Scientist: The target is a TIGR03643 family protein from Pseudomonadota: MNESSAAISELIEMAWQDRITFDDIQRLTGYSESEVIRLMRAQLKPSSYRLWRKRVTGRVTKHKKKCGVAHE

The starting binder is an antibody Fv: VH: QVQLVQSGAEVKKPGASVKVSCKASGYTLTGLLMHWVRQAPGQGLEWIGYILPVDGNTYYNQKFKNRVTMTRDTSTSTAYMELSRLRSEDTAVYYCARPGVRPGERVTYSIIWGQGTTLTVSS VL: DIQMTQSPSSLSASVGDRVTITCKASQSLILNGINNLNWYQQKPGKAPKLLIYAASTLASGVPSRFSGSGSGTDFTLTISPVQAEDFATYYCQQRLSMPLTFGAGTKLELK

Predicted starting complex, target first:
């Protein structure tokens, strides 16, 4: 049974949105990409986590630095 | 442009129930956290609880334990809060509030509030 | 529960003044380096409006005459210079743990 803090619940909302990058989340919350992934896995139902993970892995907007934009 | 539009004012007798709606426009509720807050006349703000629409998980302030139920309908982008066994002390303005982020070149945190729903509980 | 003690309960000011409002939490609000404290402005008959989040970060569209400071348990909202539209009630809120709790409010009045 998972207990969610208000700060973690707001982090989940940020991570769910396609247009909010992991760099944005780290700037707003202090949590790194790996920490966000771990929290999403811990806080979401397994099916919701798998859906989110697939969306995120393929999305340019979540990984702007991976797409070469971050070499600036 | 995101807006939260709440249902209209309610007048209820003690012991009844009320269900307040909060409709989001300009986006879907899926993946969006919705908080409910109330304010009695002349008083401060009081948090009631929240619902995480993607999973439907809810967390309630224990003050309202067993009297509050939060639900959502993702097809209509509407969140609901139902309060049962009403007392005169439940007379208040009830707000929905959606924390989130404003996208753009620099992402910023935001909270969008509904206009409020006045509930009057009197015998 | 985390208690939020806000002071003063009311204060009077003139347009142009510098005003400070304090908020004390019963325990530290820091999680992963972020202070989980918000400031809101509320005018009669209206919903609250977010002014400041993470203790010191100004919300979008909020004038720079508003500023927040403090960390851990002690926080301050500063309005300088006060404008006519700033006469309102101000609330702090902790968002670290449930139940989310607000300060009792500070009413800022003209004169």
């Amino acid at each position: 049974m998972n207990e969610s803090s208000a700060a973690i619940s707001e982090l989940i909302e940020m991570a769910w949105q396609d247009r909010i990058t992991f760099d944005d989340i780290q700037r707003l919350t202090g949590y790194s990409e790996s920490e966000v992934i771990r929290l999403m896995r811990a806080q979401l139902k397994p099916s919701s986590y798998r859906l989110w993970r697939k969306r995120v892995t393929g999305r340019v907007t979540k990984h702007k630095k991976k797409c070469g934009v971050a070499h600036e | 442009q995101v807006q939260l539009v709440q249902s209209g004012a309610e007048v209820k007798k003690p012991g009844a129930s009320v269900k307040v709606s909060c409709k989001a426009s300009g986006y879907t509720l899926t993946g969006l956290l919705m908080h409910w807050v109330r304010q009695a006349p002349g008083q401060g703000l009081e948090w009631i609880g929240y619902i995480l629409p993607v999973d439907g998980n809810t967390y309630y302030n224990q003050k309202f334990k067993n009297r509050v139920t939060m639900t959502r309908d993702t097809s209509t982008s509407t969140a609901y809060m139902e309060l049962s066994r009403l007392r005169s002390e439940d007379t208040a303005v009830y707000y929905c509030a959606r924390p989130g982020v404003r996208p753009g070149e620099r992402v910023t945190y935001s909270i969008i509030w509904g206009q409020g729903t006045t509930l009057t509980v009197s015998s | 529960d985390i208690q939020m003690t806000q002071s003063p309960s009311s204060l009077s000011a003139s347009v142009g003044d510098r005003v400070t409002i304090t908020c004390k939490a019963s325990q530290s609000l820091i999680l992963n380096g972020i202070n989980n404290l918000n400031w809101y402005q509320q005018k009669p008959g209206k919903a609250p409006k977010l002014l400041i989040y993470a203790a010191s970060t100004l919300a979008s569209g909020v004038p720079s005459r508003f500023s927040g400071s403090g960390s851990g348990t002690d926080f301050t909202l500063t309005i300088s210079p006060v404008q006519a539209e700033d006469f309102a009630t101000y609330y702090c809120q902790q968002r670290l743990s449930m139940p989310l709790t607000f300060g009792a409010g500070t009413k800022l009045e003209l004169k």

With each chain numbered sequentially, how does it sit?

Colleague: The structures and outcomes here are computed predictions, plausible but unverified by measurement. VH L32 and L33 rest against target E13, which forms a salt bridge with VH R98. VH L52 and V54 cover target I12 and W16, while CDR-H3 reaches target M14, I20 and D24. VL R95 pairs with target E10, and CDR-L1 lies along target T29 to Y31.

Scientist: Taking that as the baseline, does VL L96->M gain or lose affinity?

Colleague: Neither; predicted affinity is conserved. This CDR-L3 leucine only grazes target S5, A6 and A7. Methionine cannot be placed reliably, and leucine stays.

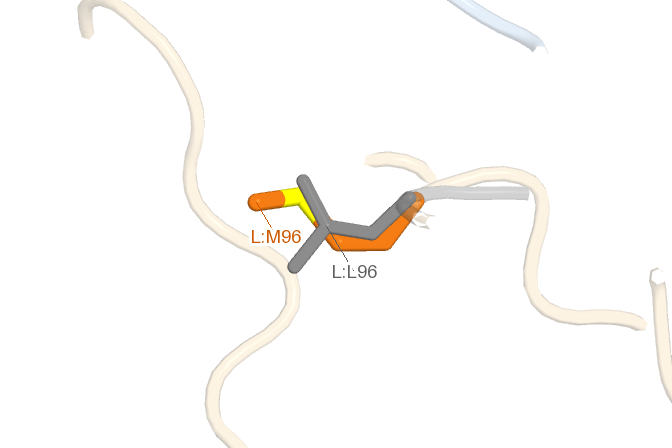
VL L96->M has no target residue near enough to draw; close-ups show old side chains in gray, new ones in orange and target residues in blue. Dashes in these pictures mark polar contacts in a single prediction; a bond that most other predictions lack is treated as absent in the text.

Scientist: Does VH G31->F strengthen binding?

Colleague: No, predicted binding gets weaker. The CDR-H1 glycine brushes target E13 and W16. A bulky ring may be hard to accommodate there, though its position is uncertain.

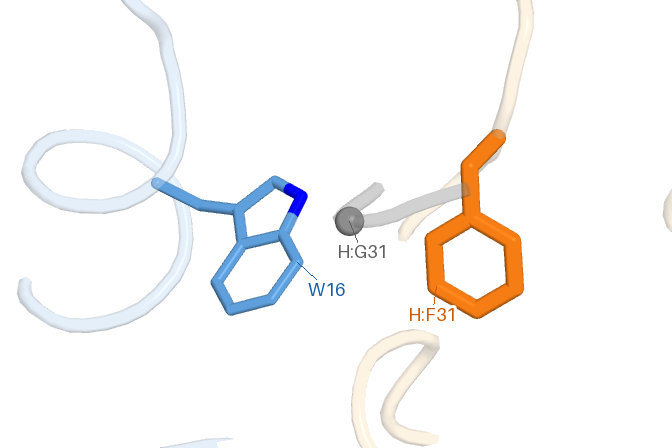
VH G31->F is laid onto the baseline pose beside target W16.

Scientist: Would VH G31->N be worth keeping?

Colleague: Not especially; modelled binding barely changes. Asparagine may be better tolerated because it is smaller than phenylalanine, but there is no dependable pose to confirm that. Glycine stays.

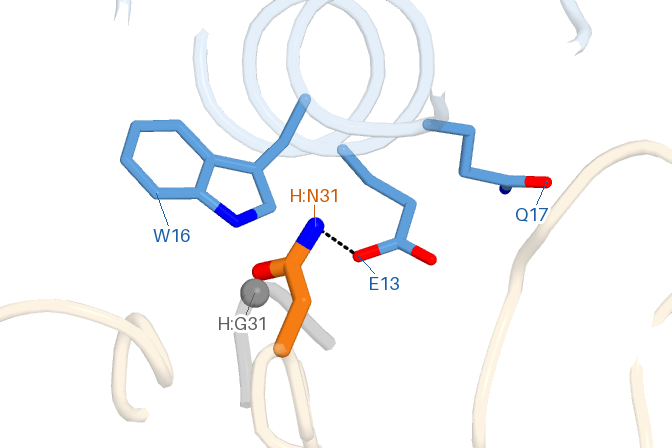
VH G31->N appears with target E13, W16 and Q17.

Scientist: Weaker or stronger: VH G100->N + VH Y109->R + VL L31->F + VL Y53->I?

Colleague: Weaker, by prediction. VH Y109 in CDR-H3 hydrogen-bonds to target E10 and lies against M14, whereas the other three original residues make only glancing contact. Removing that tyrosine could be costly, but the mutant's geometry is unresolved and no edit is isolated.

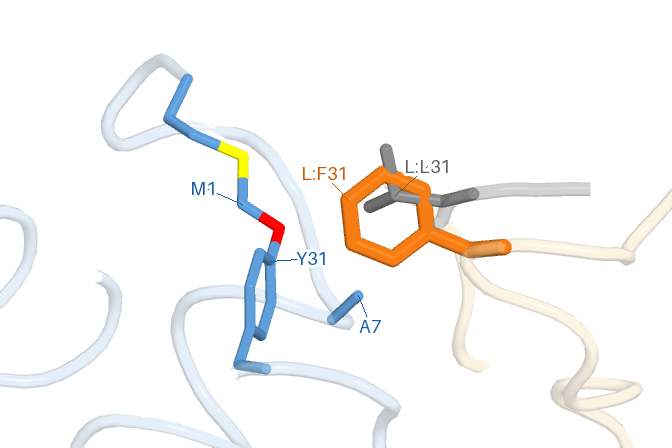
VL L31->F appears with target M1, A7 and Y31.

Scientist: Does the VL Y53->R mutant gain or lose affinity?

Colleague: Neither; computed affinity holds. This framework tyrosine skims target L28, while arginine packs against it and bonds to its backbone. VH V107 loses contact with target I20, perhaps offsetting that. The baseline stands.

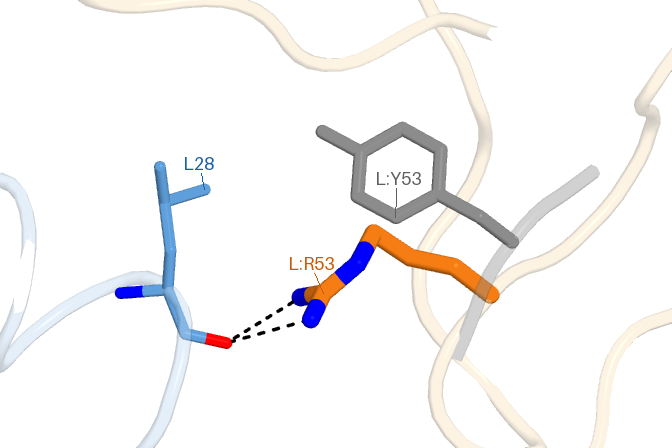
VL Y53->R is shown beside target L28.

Scientist: Does VL L100->V strengthen binding?

Colleague: No, binding is expected to stay about the same, so leucine remains. The shorter valine gives up most of this CDR-L3 position's contact with target A6. Elsewhere, hydrogen bonds to target R27 and S5 appear and one to G30 disappears.

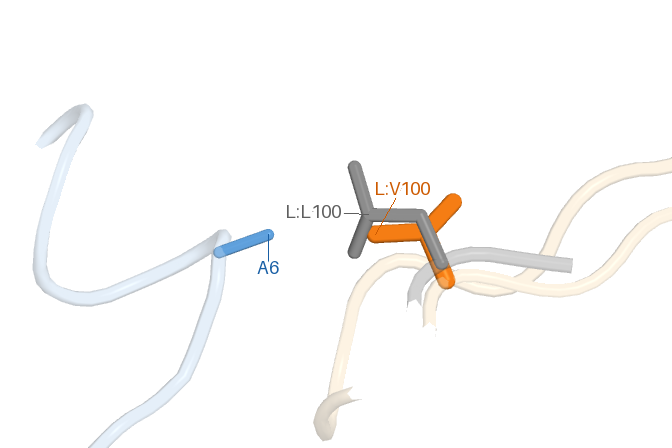
VL L100->V is shown beside target A6.

Scientist: Would VH D55->Y be worth adopting?

Colleague: Not especially; predicted binding barely moves. The CDR-H2 aspartate hydrogen-bonds with target K45 and S48. Tyrosine has no trustworthy placement, so the contacts cannot explain the tie. The baseline is unchanged.

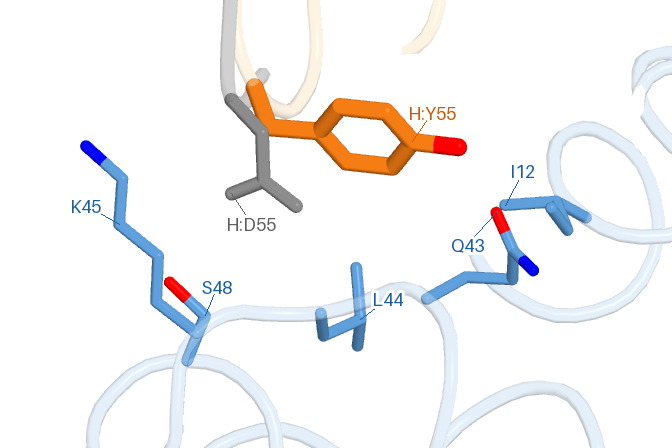
VH D55->Y appears with target I12, Q43, L44, K45 and S48.

Scientist: Weaker or stronger with VL N36->Y?

Colleague: Much stronger in the predictions, and this becomes the baseline. The CDR-L1 asparagine hardly reaches target A7, whereas tyrosine packs against it. The ring plausibly fills space beside alanine's small methyl group. CDR-H3 also gains contacts with target R27, and VL I34 with target L28, although VH V107 leaves target I20.

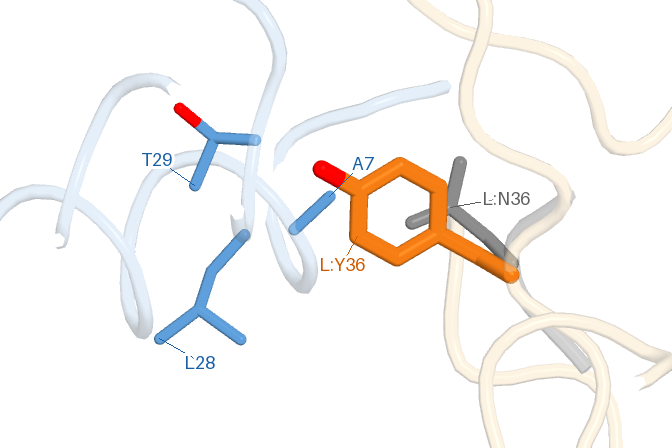
VL N36->Y appears with target A7, L28 and T29.

Scientist: Does VH T30->S + VH Y50->H + VH Y109->F + VL N32->W gain or lose affinity?

Colleague: It loses predicted affinity. VH H50 keeps the hydrogen bond to target S9 but lacks tyrosine's packing. VL W32 reaches target E35 but gives up asparagine's bond to the target G30 backbone. VH S30 and F109 touch only lightly. No single edit can be blamed.

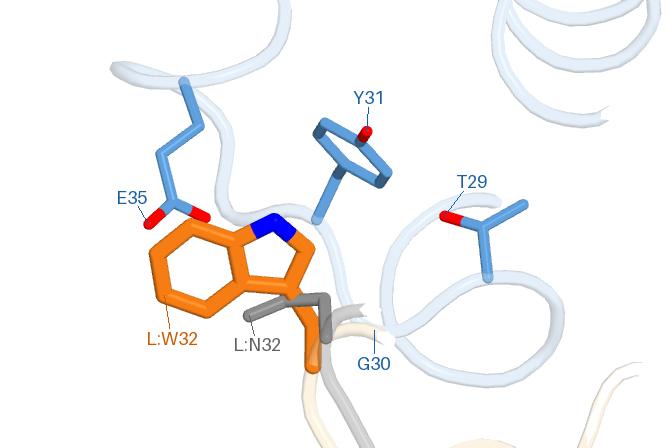
VL N32->W appears with target T29, G30, Y31 and E35.

Scientist: Does VL S97->Y strengthen binding?

Colleague: No, modelled binding weakens. The CDR-L3 serine bonds to the backbone of target E3; tyrosine instead leans on target S4. Neighbouring VL L96 loses its backbone bonds to target A6 and A7, suggesting that the ring disturbs the pairing of the two main chains.

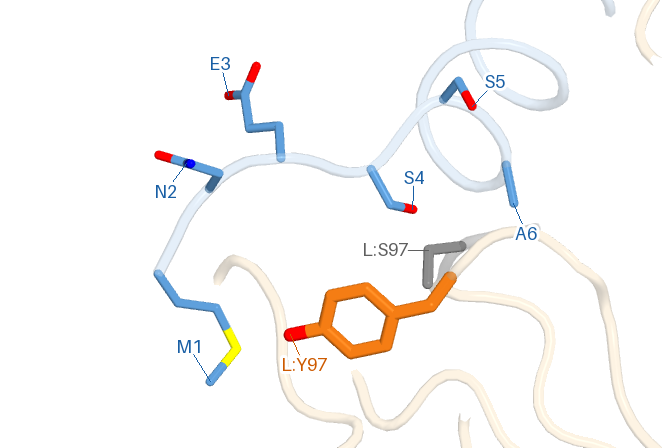
VL S97->Y is shown with target M1 through A6.

Scientist: Would VH L33->S be worth keeping?

Colleague: No, predicted binding declines sharply. In this baseline the CDR-H1 leucine packs against target E10. Serine hydrogen-bonds to target E13 instead, while the bonds from VH Y50 to target S9 and VL N32 to target G30 vanish. Its new polar contacts may come at the expense of the wider fit.

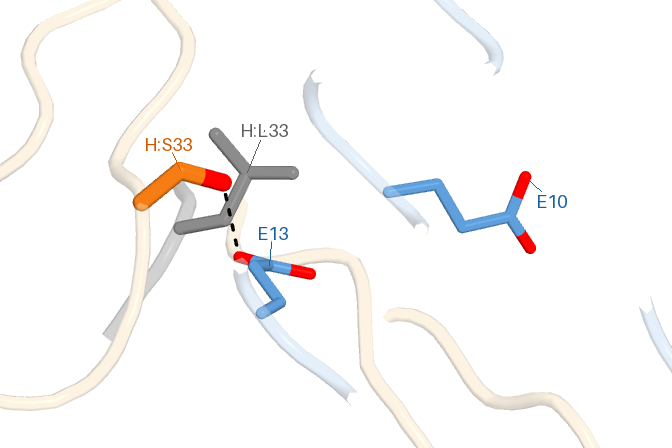
VH L33->S appears with target E10 and E13.

Scientist: Weaker or stronger with VH P53->A?

Colleague: Stronger, as computed, and it joins the baseline. Both residues merely brush target E13, so contacts do not explain the gain. Removing proline's constraint might let CDR-H2 settle more comfortably.

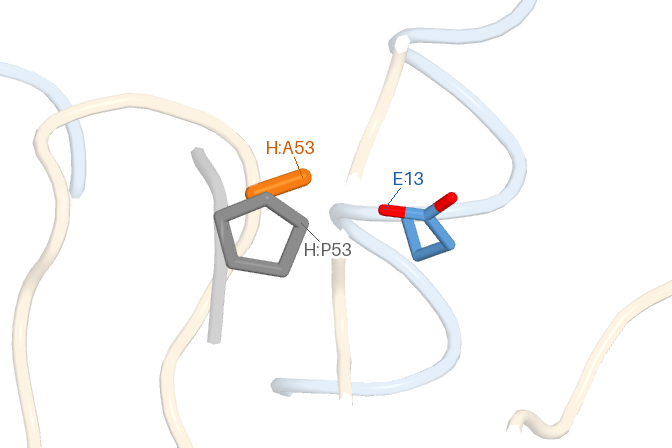
VH P53->A is shown beside target E13.

Scientist: Does VH L33->G + VH M34->D + VH D55->Y + VL L96->I gain or lose affinity?

Colleague: It gains predicted affinity, and all four edits carry forward. The pose shifts. VH Y55 trades aspartate's bonds to target K45 and S48 for packing against I12, W16 and L44, a hydrophobic patch suited to a ring, and its backbone bonds to target E13. VH G33 gives up leucine's contact, which in the preceding baseline is with target E13. VH position 34 makes no lasting contact either way, and VL I96 keeps the backbone pairing with target A6 and A7.

Nearby, VH G31 gains a bond to target Q17 and VH L32 settles against target E10 and E13, while VH Y50 leaves target S9. This mutant alone cannot apportion the credit.

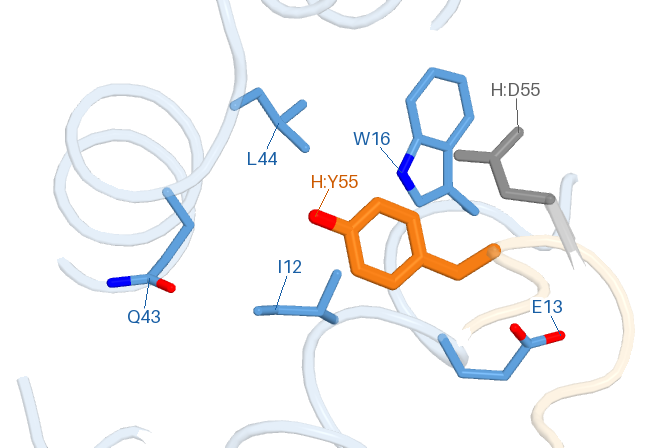
VH D55->Y appears with target I12, E13, W16, Q43 and L44, with the old binder laid onto the new pose.

Scientist: Does VH R106->L strengthen binding?

Colleague: No, expected binding stays about the same, and arginine remains. Neither residue holds the target steadily from this CDR-H3 position. VH Y55 exchanges target I12, E13 and W16 for S48 at no evident cost.

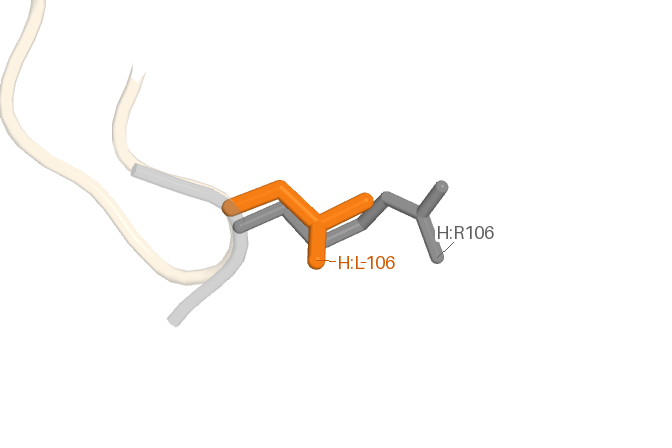
VH R106->L is shown with no target residue close enough to draw.

Scientist: Would VH G33->L be worth adopting?

Colleague: No, computed binding declines. Leucine packs against target E10 and VH Y50 returns to target S9, but the bonds from VH Y59 to target S9 and VH G104 to target D24 break. Glycine therefore helps this baseline, perhaps by permitting its arrangement of loops. Since serine fares badly in the earlier background, smallness alone is no general rule.

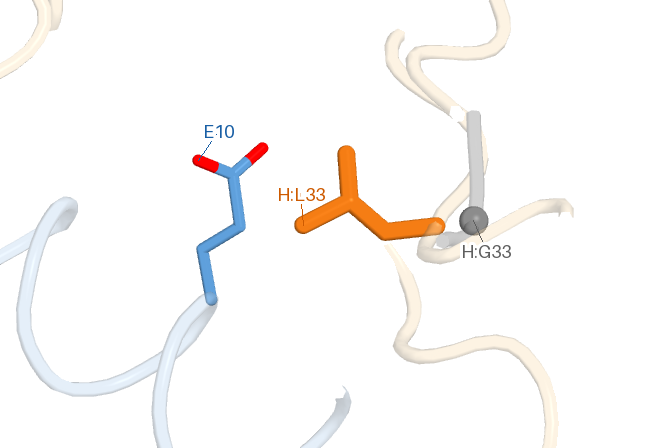
VH G33->L is shown beside target E10.

Scientist: Weaker or stronger: VH R102->S + VL I96->L + VL S97->Y + VL M98->D?

Colleague: Far weaker, by prediction. The pose shifts, and VL position 96 pairs with the backbone of target S4 instead of A6 and A7. VL Y97 lies against target M1 to E3, and VL D98 bonds to target S4 and S5 without methionine's packing on A6. VH position 102 has no stable contact either way. The displaced pairing is a plausible cause, echoing VL S97->Y alone, but these edits act together.

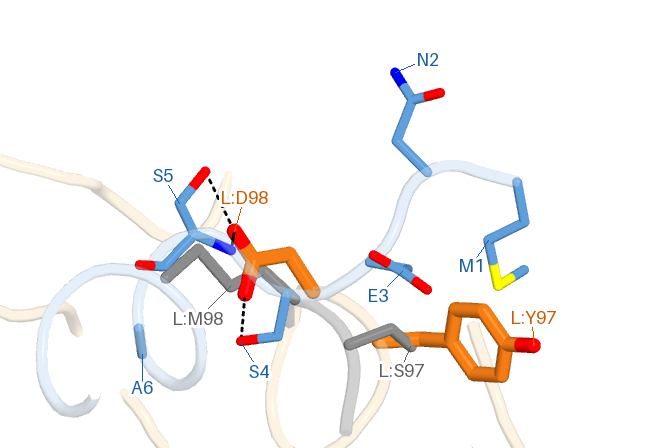
VL M98->D + VL S97->Y appears with target M1 through A6, with the old binder laid onto the new pose.

Scientist: Does VL I96->L alone gain or lose affinity?

Colleague: Neither; modelled affinity is conserved. Both residues bond to target A6 and A7 through the backbone, which probably makes side-chain branching unimportant. Isoleucine stays.

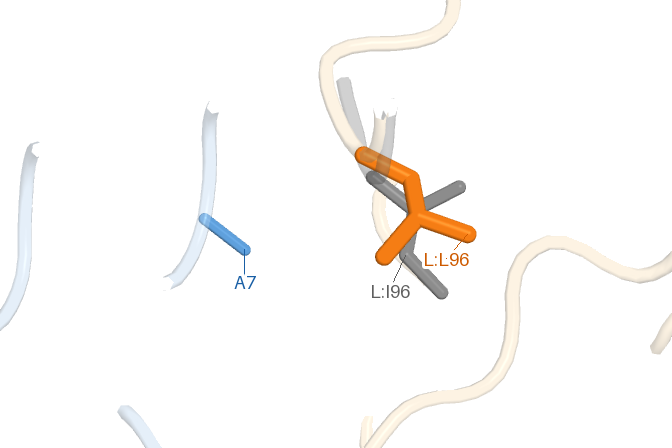
VL I96->L is shown beside target A7.

Scientist: Does VH Y55->S + VH V107->P + VL I96->V + VL M98->Y strengthen binding?

Colleague: No, predicted binding is about level, so the baseline stays. VH S55 lacks tyrosine's hydrophobic packing, while VH P107 preserves valine's contacts with target D24, R27 and L28. VL V96 extends the backbone pairing to target S5, and VL Y98 adds a bond to target S9. VH Y50 replaces VH Y109 at target E10. Gains and losses may cancel.

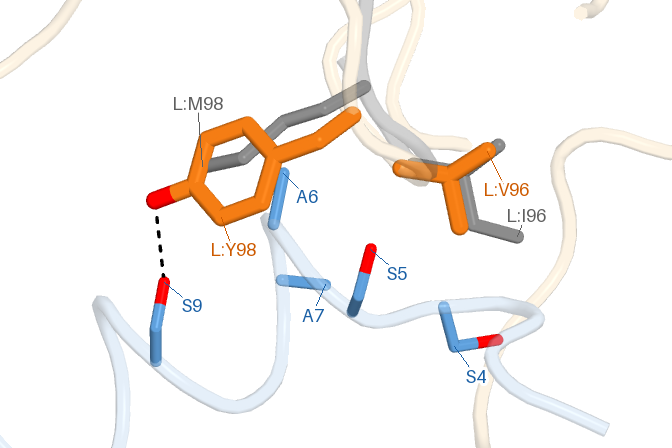
VL M98->Y + VL I96->V appears with target S4, S5, A6, A7 and S9.

Scientist: Which design ranks best overall?

Colleague: The one carrying VH L33->G + VH M34->D + VH P53->A + VH D55->Y + VL N36->Y + VL L96->I. It ranks far above the start, with a confidently predicted interface: VH: QVQLVQSGAEVKKPGASVKVSCKASGYTLTGLGDHWVRQAPGQGLEWIGYILAVYGNTYYNQKFKNRVTMTRDTSTSTAYMELSRLRSEDTAVYYCARPGVRPGERVTYSIIWGQGTTLTVSS VL: DIQMTQSPSSLSASVGDRVTITCKASQSLILNGINYLNWYQQKPGKAPKLLIYAASTLASGVPSRFSGSGSGTDFTLTISPVQAEDFATYYCQQRISMPLTFGAGTKLELK

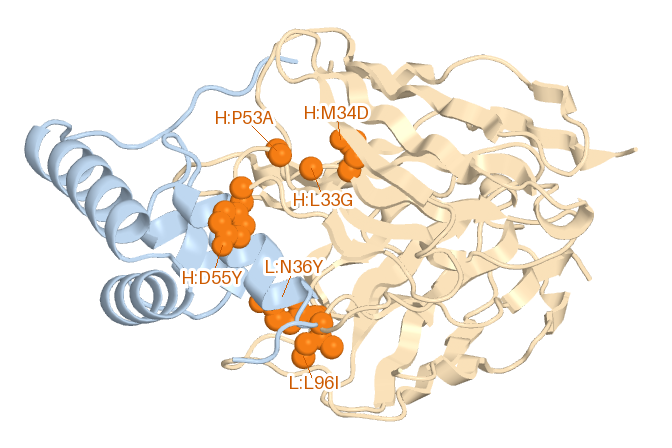
The final complex shows the target in pale blue, the binder in pale orange and side chains that differ from the start as orange spheres.

Scientist: What does this target want from a binder?

Colleague: The predictions favor tyrosine at VL 36 against target A7, alanine over proline at VH 53 and, in the final background, glycine at VH 33. They also favor CDR-L3 backbone pairing with target A6 and A7, with several aliphatic residues tolerated at VL 96.

In the modelled interface, VL R95 and VH Y109 offer target E10 a positive charge and a hydroxyl. Nonpolar VH L32, VH V101, VH V107 and VL I34 cover the surface around target M14, I20 and L28. VH Y55 suits the patch at target W16, though it appears replaceable.

The predictions argue against phenylalanine at VH 31, serine at VH 33 and tyrosine at VL 97. The last two make new contacts while existing hydrogen bonds break elsewhere, so an edit is best judged across the whole interface.